Editing a minibinder against a Verrucomicrobiota protein

The target is an unannotated protein from Verrucomicrobiota, or possibly one domain of it.

Target sequence: MPKPLTILRKKAKRGDQGFPRATLAYYGPDDKHATKAVLGIFQNEEDDGTILRYFSDDKDIRFKIEIQKTVLAQLQEHGVQSLIIREKIFGCPHEEGIDYPSGESCPQCPFWEGRDRFE

Starting binder: QRRRFSRRNRERFDRLRASLESLLEEARRLGLRDFERSIERALAGRGFAPGELADDDDEEALIAAIPVSGQSTAELALFHRLLYLADDYRNR

Structure prediction before any mutation:
Amino acid sequence: MPKPLTILRKKAKRGDQGFPRATLAYYGPDDKHATKAVLGIFQNEEDDGTILRYFSDDKDIRFKIEIQKTVLAQLQEHGVQSLIIREKIFGCPHEEGIDYPSGESCPQCPFWEGRDRFE
Amino acid sequence: QRRRFSRRNRERFDRLRASLESLLEEARRLGLRDFERSIERALAGRGFAPGELADDDDEEALIAAIPVSGQSTAELALFHRLLYLADDYRNR
């Protein structure tokens, strides 16, 4: 296992659920390949959240050490005390109204039509 | 319900319901109609209706029913708040 991934998992195992805290979630064209990672950072319970996006077009982003190092640096910069990692691929990584027309399903990710989340 | 409802499970479930209601208010304020409808559906589901008590199986199914329907910053921020609230509920 790459060292940065190991460090992220150790942080996710901490018992402290206090703030600042972060969440890491993955998205992809199907449930087997993650192409986007989203990091949410919350300074306190009133914080609407800071959203950071990471992308990979050559392999599953969960195994890209560069992304893991960048995430770790963000956690350190924001003084994050608690990290929740959701390793499941949650759904389509594309944005309605930006990557495809509003009111339509994403044409690049037919796998997710009717399936987003825990089908 | 099939099993005795424990005080611990009721408290956890009440906190999750309150958090979903808070997220619903925020989704309404931001005009995120699909997210609104998804949270309303979850709140109307099994275990949140009067006289129905949630247990661990119902709680997991309920959390799973909240869709990730969009990738805008506002939608992701709401979803990621749900992620850590659900994790707090599971881990106490």

Every structure and binding effect here is computed, not measured.

Problem: Determine whether leucine in place of the binder's Arg81 retains, exceeds or falls short of the starting design's predicted binding.

Solution: It falls far short and is dropped. Arg81, in the fourth helix, rests against the target's Phe42. The variant has no reliable placement on the target, suggesting that a hydrophobic side chain alone cannot replace this arginine.

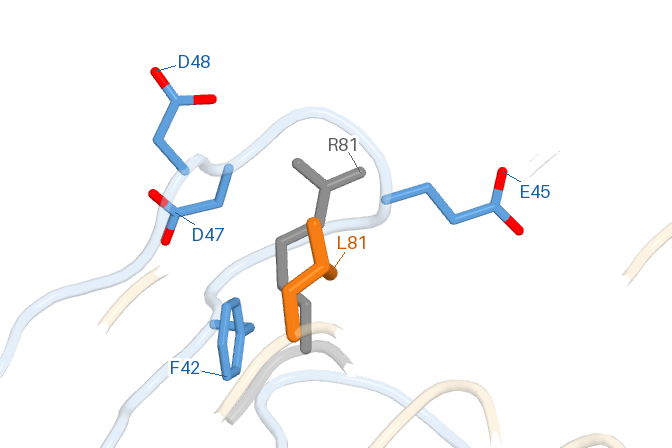
Leucine in place of Arg81 near target Phe42 and Asp48, with the old side chain gray, the new orange and the target blue. These views use one predicted model apiece and draw its polar contacts as dashes; the description keeps to bonds found in a majority of the models.

Problem: Does aspartate in place of Thr73 reduce predicted affinity?

Solution: No, it seems steady, and threonine stays. This fourth-helix residue trades a hydrogen bond to target Arg53 for a salt bridge but loses contact with target Ile51. The effects may cancel.

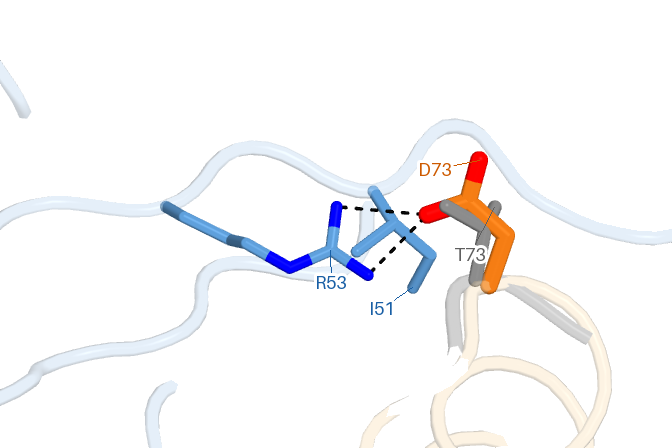
Aspartate in place of Thr73, with target Ile51 and Arg53.

Problem: Does methionine in place of Leu83 improve predicted recognition?

Solution: No, it worsens, so leucine remains. Methionine keeps leucine's contacts with target Arg86 and Phe90 and reaches Thr23 and Ala25. However, the binder's neighboring Tyr84 loses target Phe19, Thr23 and Phe42, which may outweigh the gain.

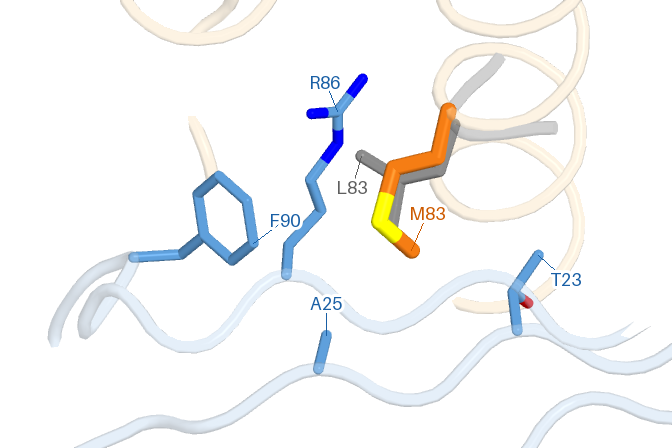
Methionine in place of Leu83, with target Thr23, Ala25, Arg86 and Phe90.

Problem: With valine in place of Ser72 and glutamine in place of Asp88, determine how predicted binding compares with the best design so far.

Solution: It falls far short, and both are discarded. Ser72, in a loop, only grazes the target, while Asp88 forms a salt bridge with target Arg21. Losing that charge may matter, but the variant's placement is uncertain and neither edit is isolated.

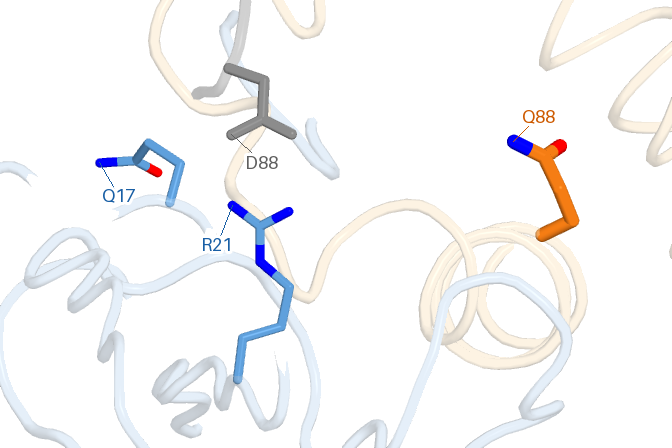
Glutamine in place of Asp88, overlaid on the earlier pose, with target Gln17 and Arg21.

Problem: Does aspartate in place of Gln71 lower predicted affinity?

Solution: Yes, and it is rejected. From its loop, Gln71 hydrogen-bonds to target Lys36 and lies against Tyr27, Pro93, His94 and Glu95. Aspartate makes a salt bridge with Lys36, but gives up the ring contacts and puts negative charge near Glu95, apparently a poor exchange.

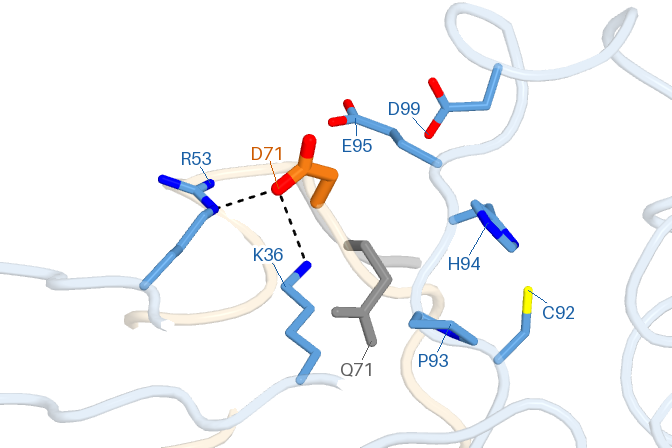
Aspartate in place of Gln71, with target Lys36, Pro93, His94 and Glu95.

Problem: Does glutamate in place of Gln71 confer better modelled recognition?

Solution: No, recognition worsens, and glutamine stays. Though similar in size, glutamate loses the bond to target Lys36 and only brushes Arg53, His94 and Glu95. A neutral amide probably suits these mixed charges better.

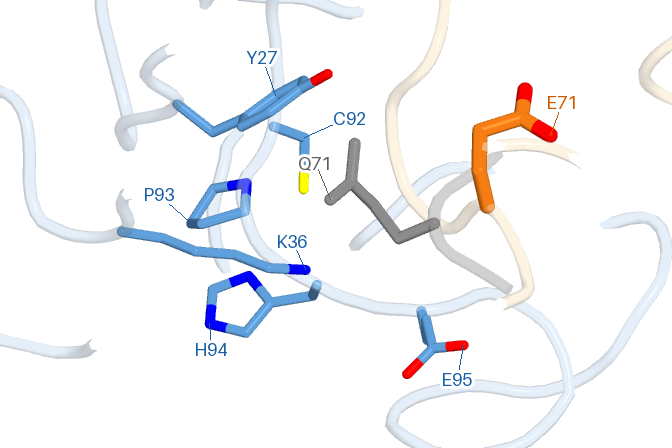
Glutamate in place of Gln71, with target Tyr27, Lys36, His94 and Glu95.

Problem: Determine whether arginine in place of His80 retains, exceeds or falls short of the current predicted binding.

Solution: It falls far short and is set aside. From the fourth helix, His80 hydrogen-bonds to target Thr23 and nestles against Val38 and Phe42. The variant finds no convincing fit, perhaps because a long, charged chain cannot occupy the ring's space.

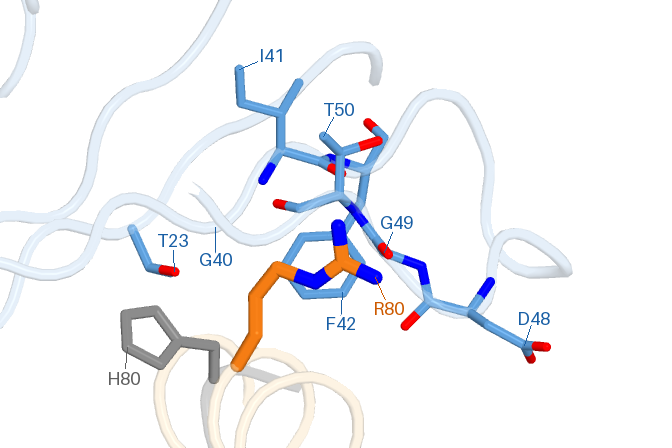
Arginine in place of His80, overlaid on the earlier pose, with target Thr23 and Phe42.

Problem: Do isoleucine in place of Leu76 and tyrosine in place of Asp88 reduce predicted affinity?

Solution: Yes, and neither is kept. Leu76 touches target Tyr27, Val38 and Ile51; isoleucine retains only Ile51 and meets Glu95. Tyrosine forfeits the salt bridge with target Arg21, and the binder's Gln71 loses its hydrogen bonds. Either edit could be responsible.

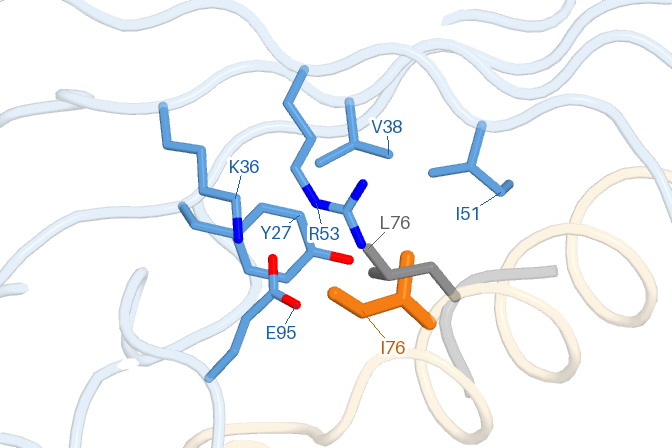
Isoleucine in place of Leu76, with target Tyr27, Val38, Ile51 and Glu95.

Problem: Do methionine in place of Arg29 and isoleucine in place of Asp87 improve predicted recognition?

Solution: No, it worsens, and both are dropped. Position 29, in the first helix, has no lasting target contact either way. Position 87 keeps touching target Ile84 and adds Arg86. These contacts do not explain the decline.

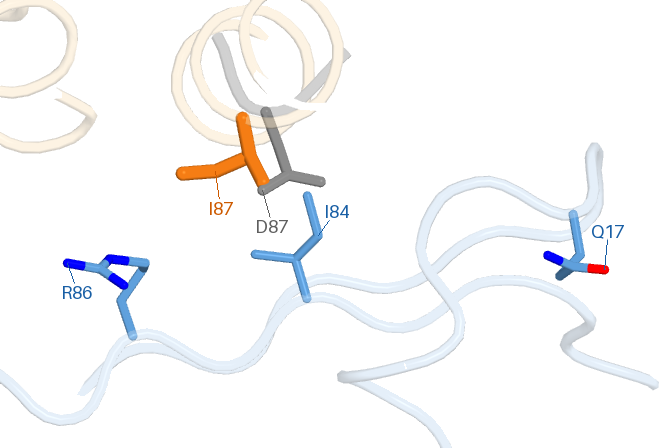
Isoleucine in place of Asp87, with target Ile84 and Arg86.

Problem: Determine how predicted binding fares with arginine in place of Pro67, tyrosine in place of Phe79 and proline in place of Arg81.

Solution: It falls far short, and none survives. Originally, Pro67's backbone bonds to target Arg117, Phe79 touches target Phe90, and Arg81 meets target Phe42. The variant cannot be placed reliably. Proline may disrupt the fourth helix, though the other edits could contribute.

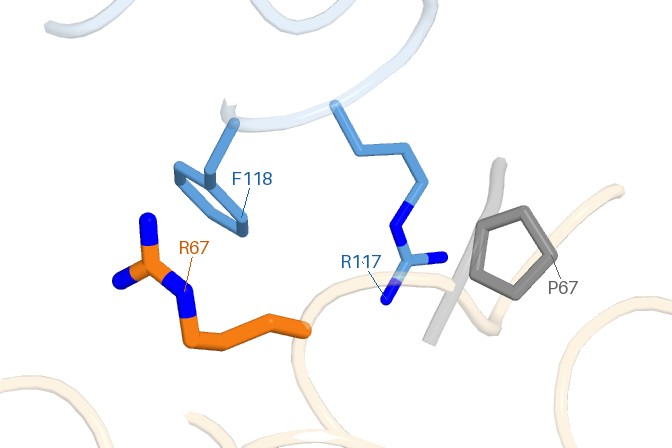
Arginine in place of Pro67, overlaid on the earlier pose, with target Arg117 and Phe118.

Problem: Does histidine in place of Gln71 reduce predicted affinity?

Solution: Yes, sharply, so glutamine remains. Histidine merely skims target His94, Glu95 and Glu96, without the bonds to Lys36 and Arg53. Like the acids, it seems unable to reproduce glutamine's combination of fit and hydrogen bonding.

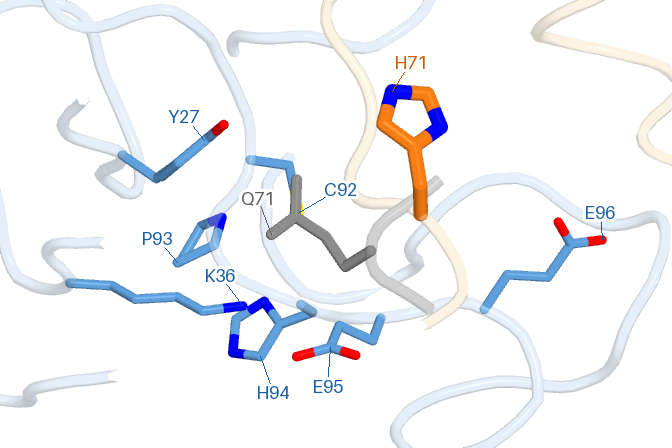
Histidine in place of Gln71, with target Lys36, His94, Glu95 and Glu96.

Problem: Do phenylalanine in place of Leu76 and tyrosine in place of Arg81 improve modelled recognition?

Solution: No, it is far worse, and both are rejected. No dependable complex emerges. Phenylalanine might crowd leucine's site at target Tyr27, Val38 and Ile51, but losing Arg81 has already proved costly alone.

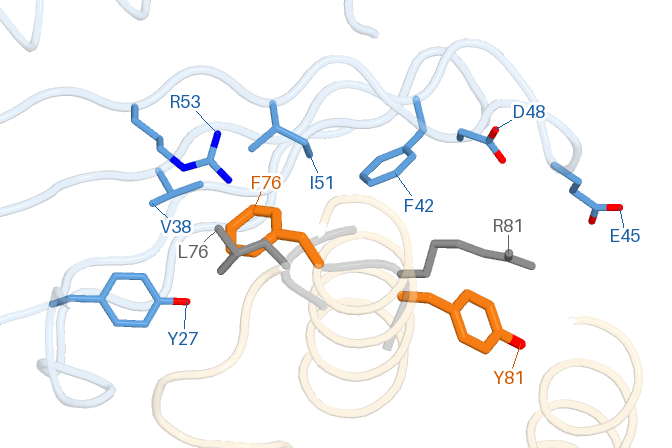
Phenylalanine in place of Leu76 and tyrosine in place of Arg81, with target Tyr27, Val38, Phe42 and Ile51.

Problem: Determine whether serine in place of Ala77 retains, exceeds or falls short of the current predicted binding.

Solution: It exceeds it, becoming the best design so far. Alanine, in the fourth helix, touches target Ile51. Serine instead hydrogen-bonds to the backbone of target Asp48, so its small hydroxyl plausibly secures that loop.

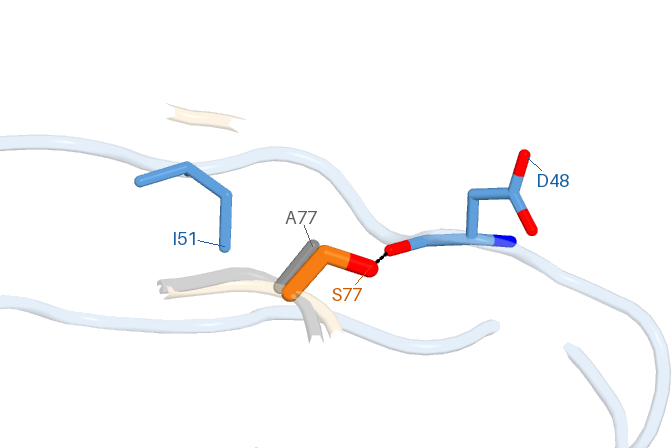
Serine in place of Ala77, with target Asp48 and Ile51.

Problem: Does asparagine in place of Arg81 lower the Ser77 design's predicted affinity?

Solution: Yes, greatly, and arginine stays. Here Arg81 both touches target Phe42 and forms a salt bridge with Asp48. Asparagine keeps Phe42 and bonds to target Arg21, but loses the bridge. Arginine's length and charge together seem important.

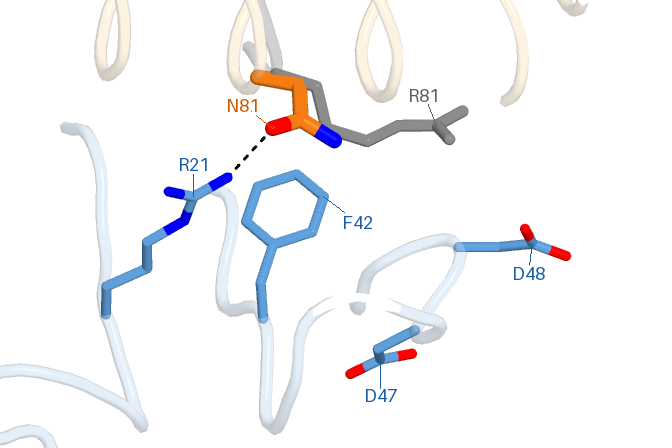
Asparagine in place of Arg81, with target Arg21, Phe42 and Asp48.

Problem: Do threonine in place of Ile63 and glutamine in place of Tyr84 improve predicted recognition?

Solution: No, it worsens, and neither is adopted. Position 63, in the third helix, loses its faint target contacts. Glutamine bonds to target Arg21 and keeps Thr23 and Phe42, but loses Phe19. The missing aromatic ring may matter, though this step cannot separate the edits.

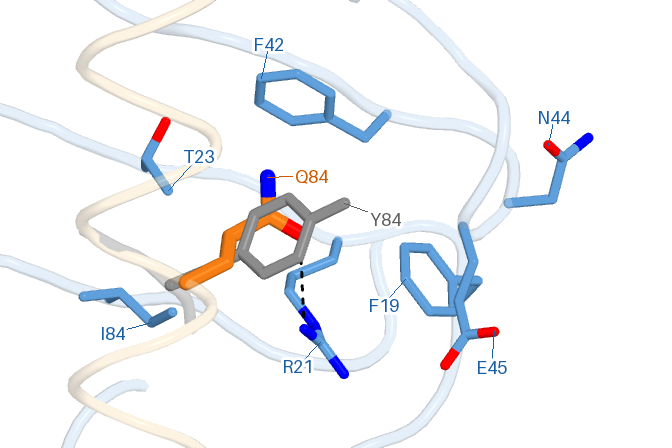
Glutamine in place of Tyr84, with target Phe19, Arg21, Thr23 and Phe42.

Problem: With glutamate in place of Arg81 and asparagine in place of Asp87, determine how predicted binding compares with the best design so far.

Solution: It falls far short, and both are discarded. The variant's position on the target is unresolved. Glutamate would presumably repel target Asp48, which arginine attracts; the effect of changing Asp87, beside target Ile84, is unknown.

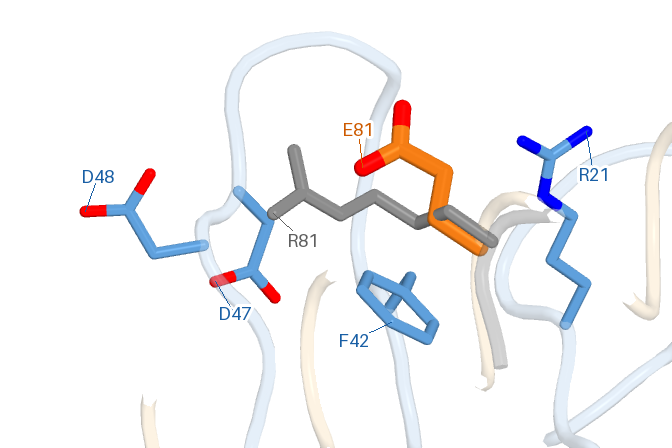
Glutamate in place of Arg81, overlaid on the earlier pose, with target Phe42, Asp47 and Asp48.

Problem: Do threonine in place of Val68, histidine in place of Ser69 and aspartate in place of Thr73 reduce predicted affinity?

Solution: No, it seems to increase, and all are carried forward. In the binder's loop, Val68 touched target Arg117 and Ser69 had no stable partner. Now Thr68 bonds to the backbone of target Phe90 and Asp116, while His69 bonds to Asp116's backbone and leans on Arg117. Asp73 pairs with target Arg53. Since that edit alone changed little earlier, the loop edits probably contribute.

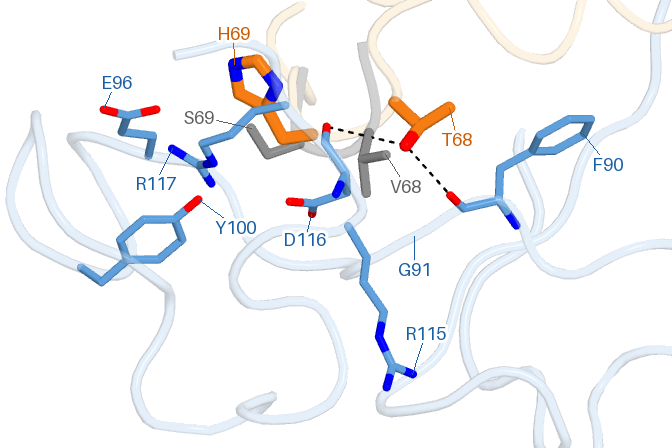
Threonine in place of Val68 and histidine in place of Ser69, with target Phe90, Asp116 and Arg117.

Problem: Do lysine in place of Ser19 and histidine in place of Phe79 confer better predicted recognition?

Solution: Yes, recognition improves, and both are kept. Lysine gives a previously unengaged first-helix position a salt bridge with target Glu45. Histidine gives up phenylalanine's contacts with target Tyr27 and Phe90. Meanwhile the binder's Asp34 gains target Asp116, Arg117 and Phe118, and Thr68 loses Phe90. Neither edit can be credited separately.

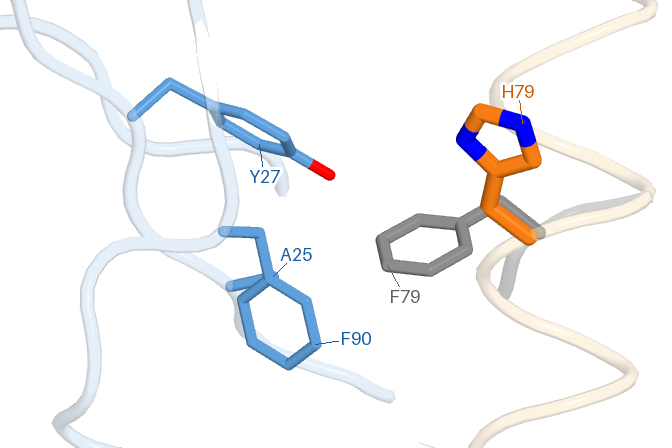
Histidine in place of Phe79, with target Ala25, Tyr27 and Phe90.

The best design overall carries Lys19, Thr68, His69, Asp73, Ser77 and His79. Its interface is confidently modelled, and its predicted binding is far better than the starting design's.

Final binder: QRRRFSRRNRERFDRLRAKLESLLEEARRLGLRDFERSIERALAGRGFAPGELADDDDEEALIAAIPTHGQSDAELSLHHRLLYLADDYRNR

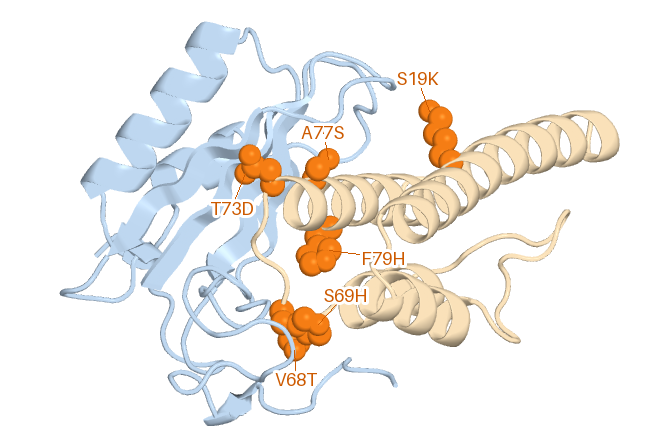
The final complex, with the target pale blue, the binder pale orange and the changed side chains as orange spheres.

The predictions favor a binder that lays its fourth helix across the target's strands. Single edits support a neutral amide at binder position 71, a small hydroxyl at 77, histidine at 80, leucine at 83, and arginine at 81, beside target Phe42 and Asp48. Combined edits suggest, less firmly, keeping Leu76 on its hydrophobic patch, Tyr84 against target Phe19 and Asp88 opposite target Arg21. They also favor polar residues at 68 and 69 near target Asp116, and lysine at 19 facing target Glu45.

The predictions argue against replacing Arg81, putting acids or histidine at 71, or lengthening the side chains at 80 and 83. A new salt bridge or added contact seems insufficient when it costs an existing close fit.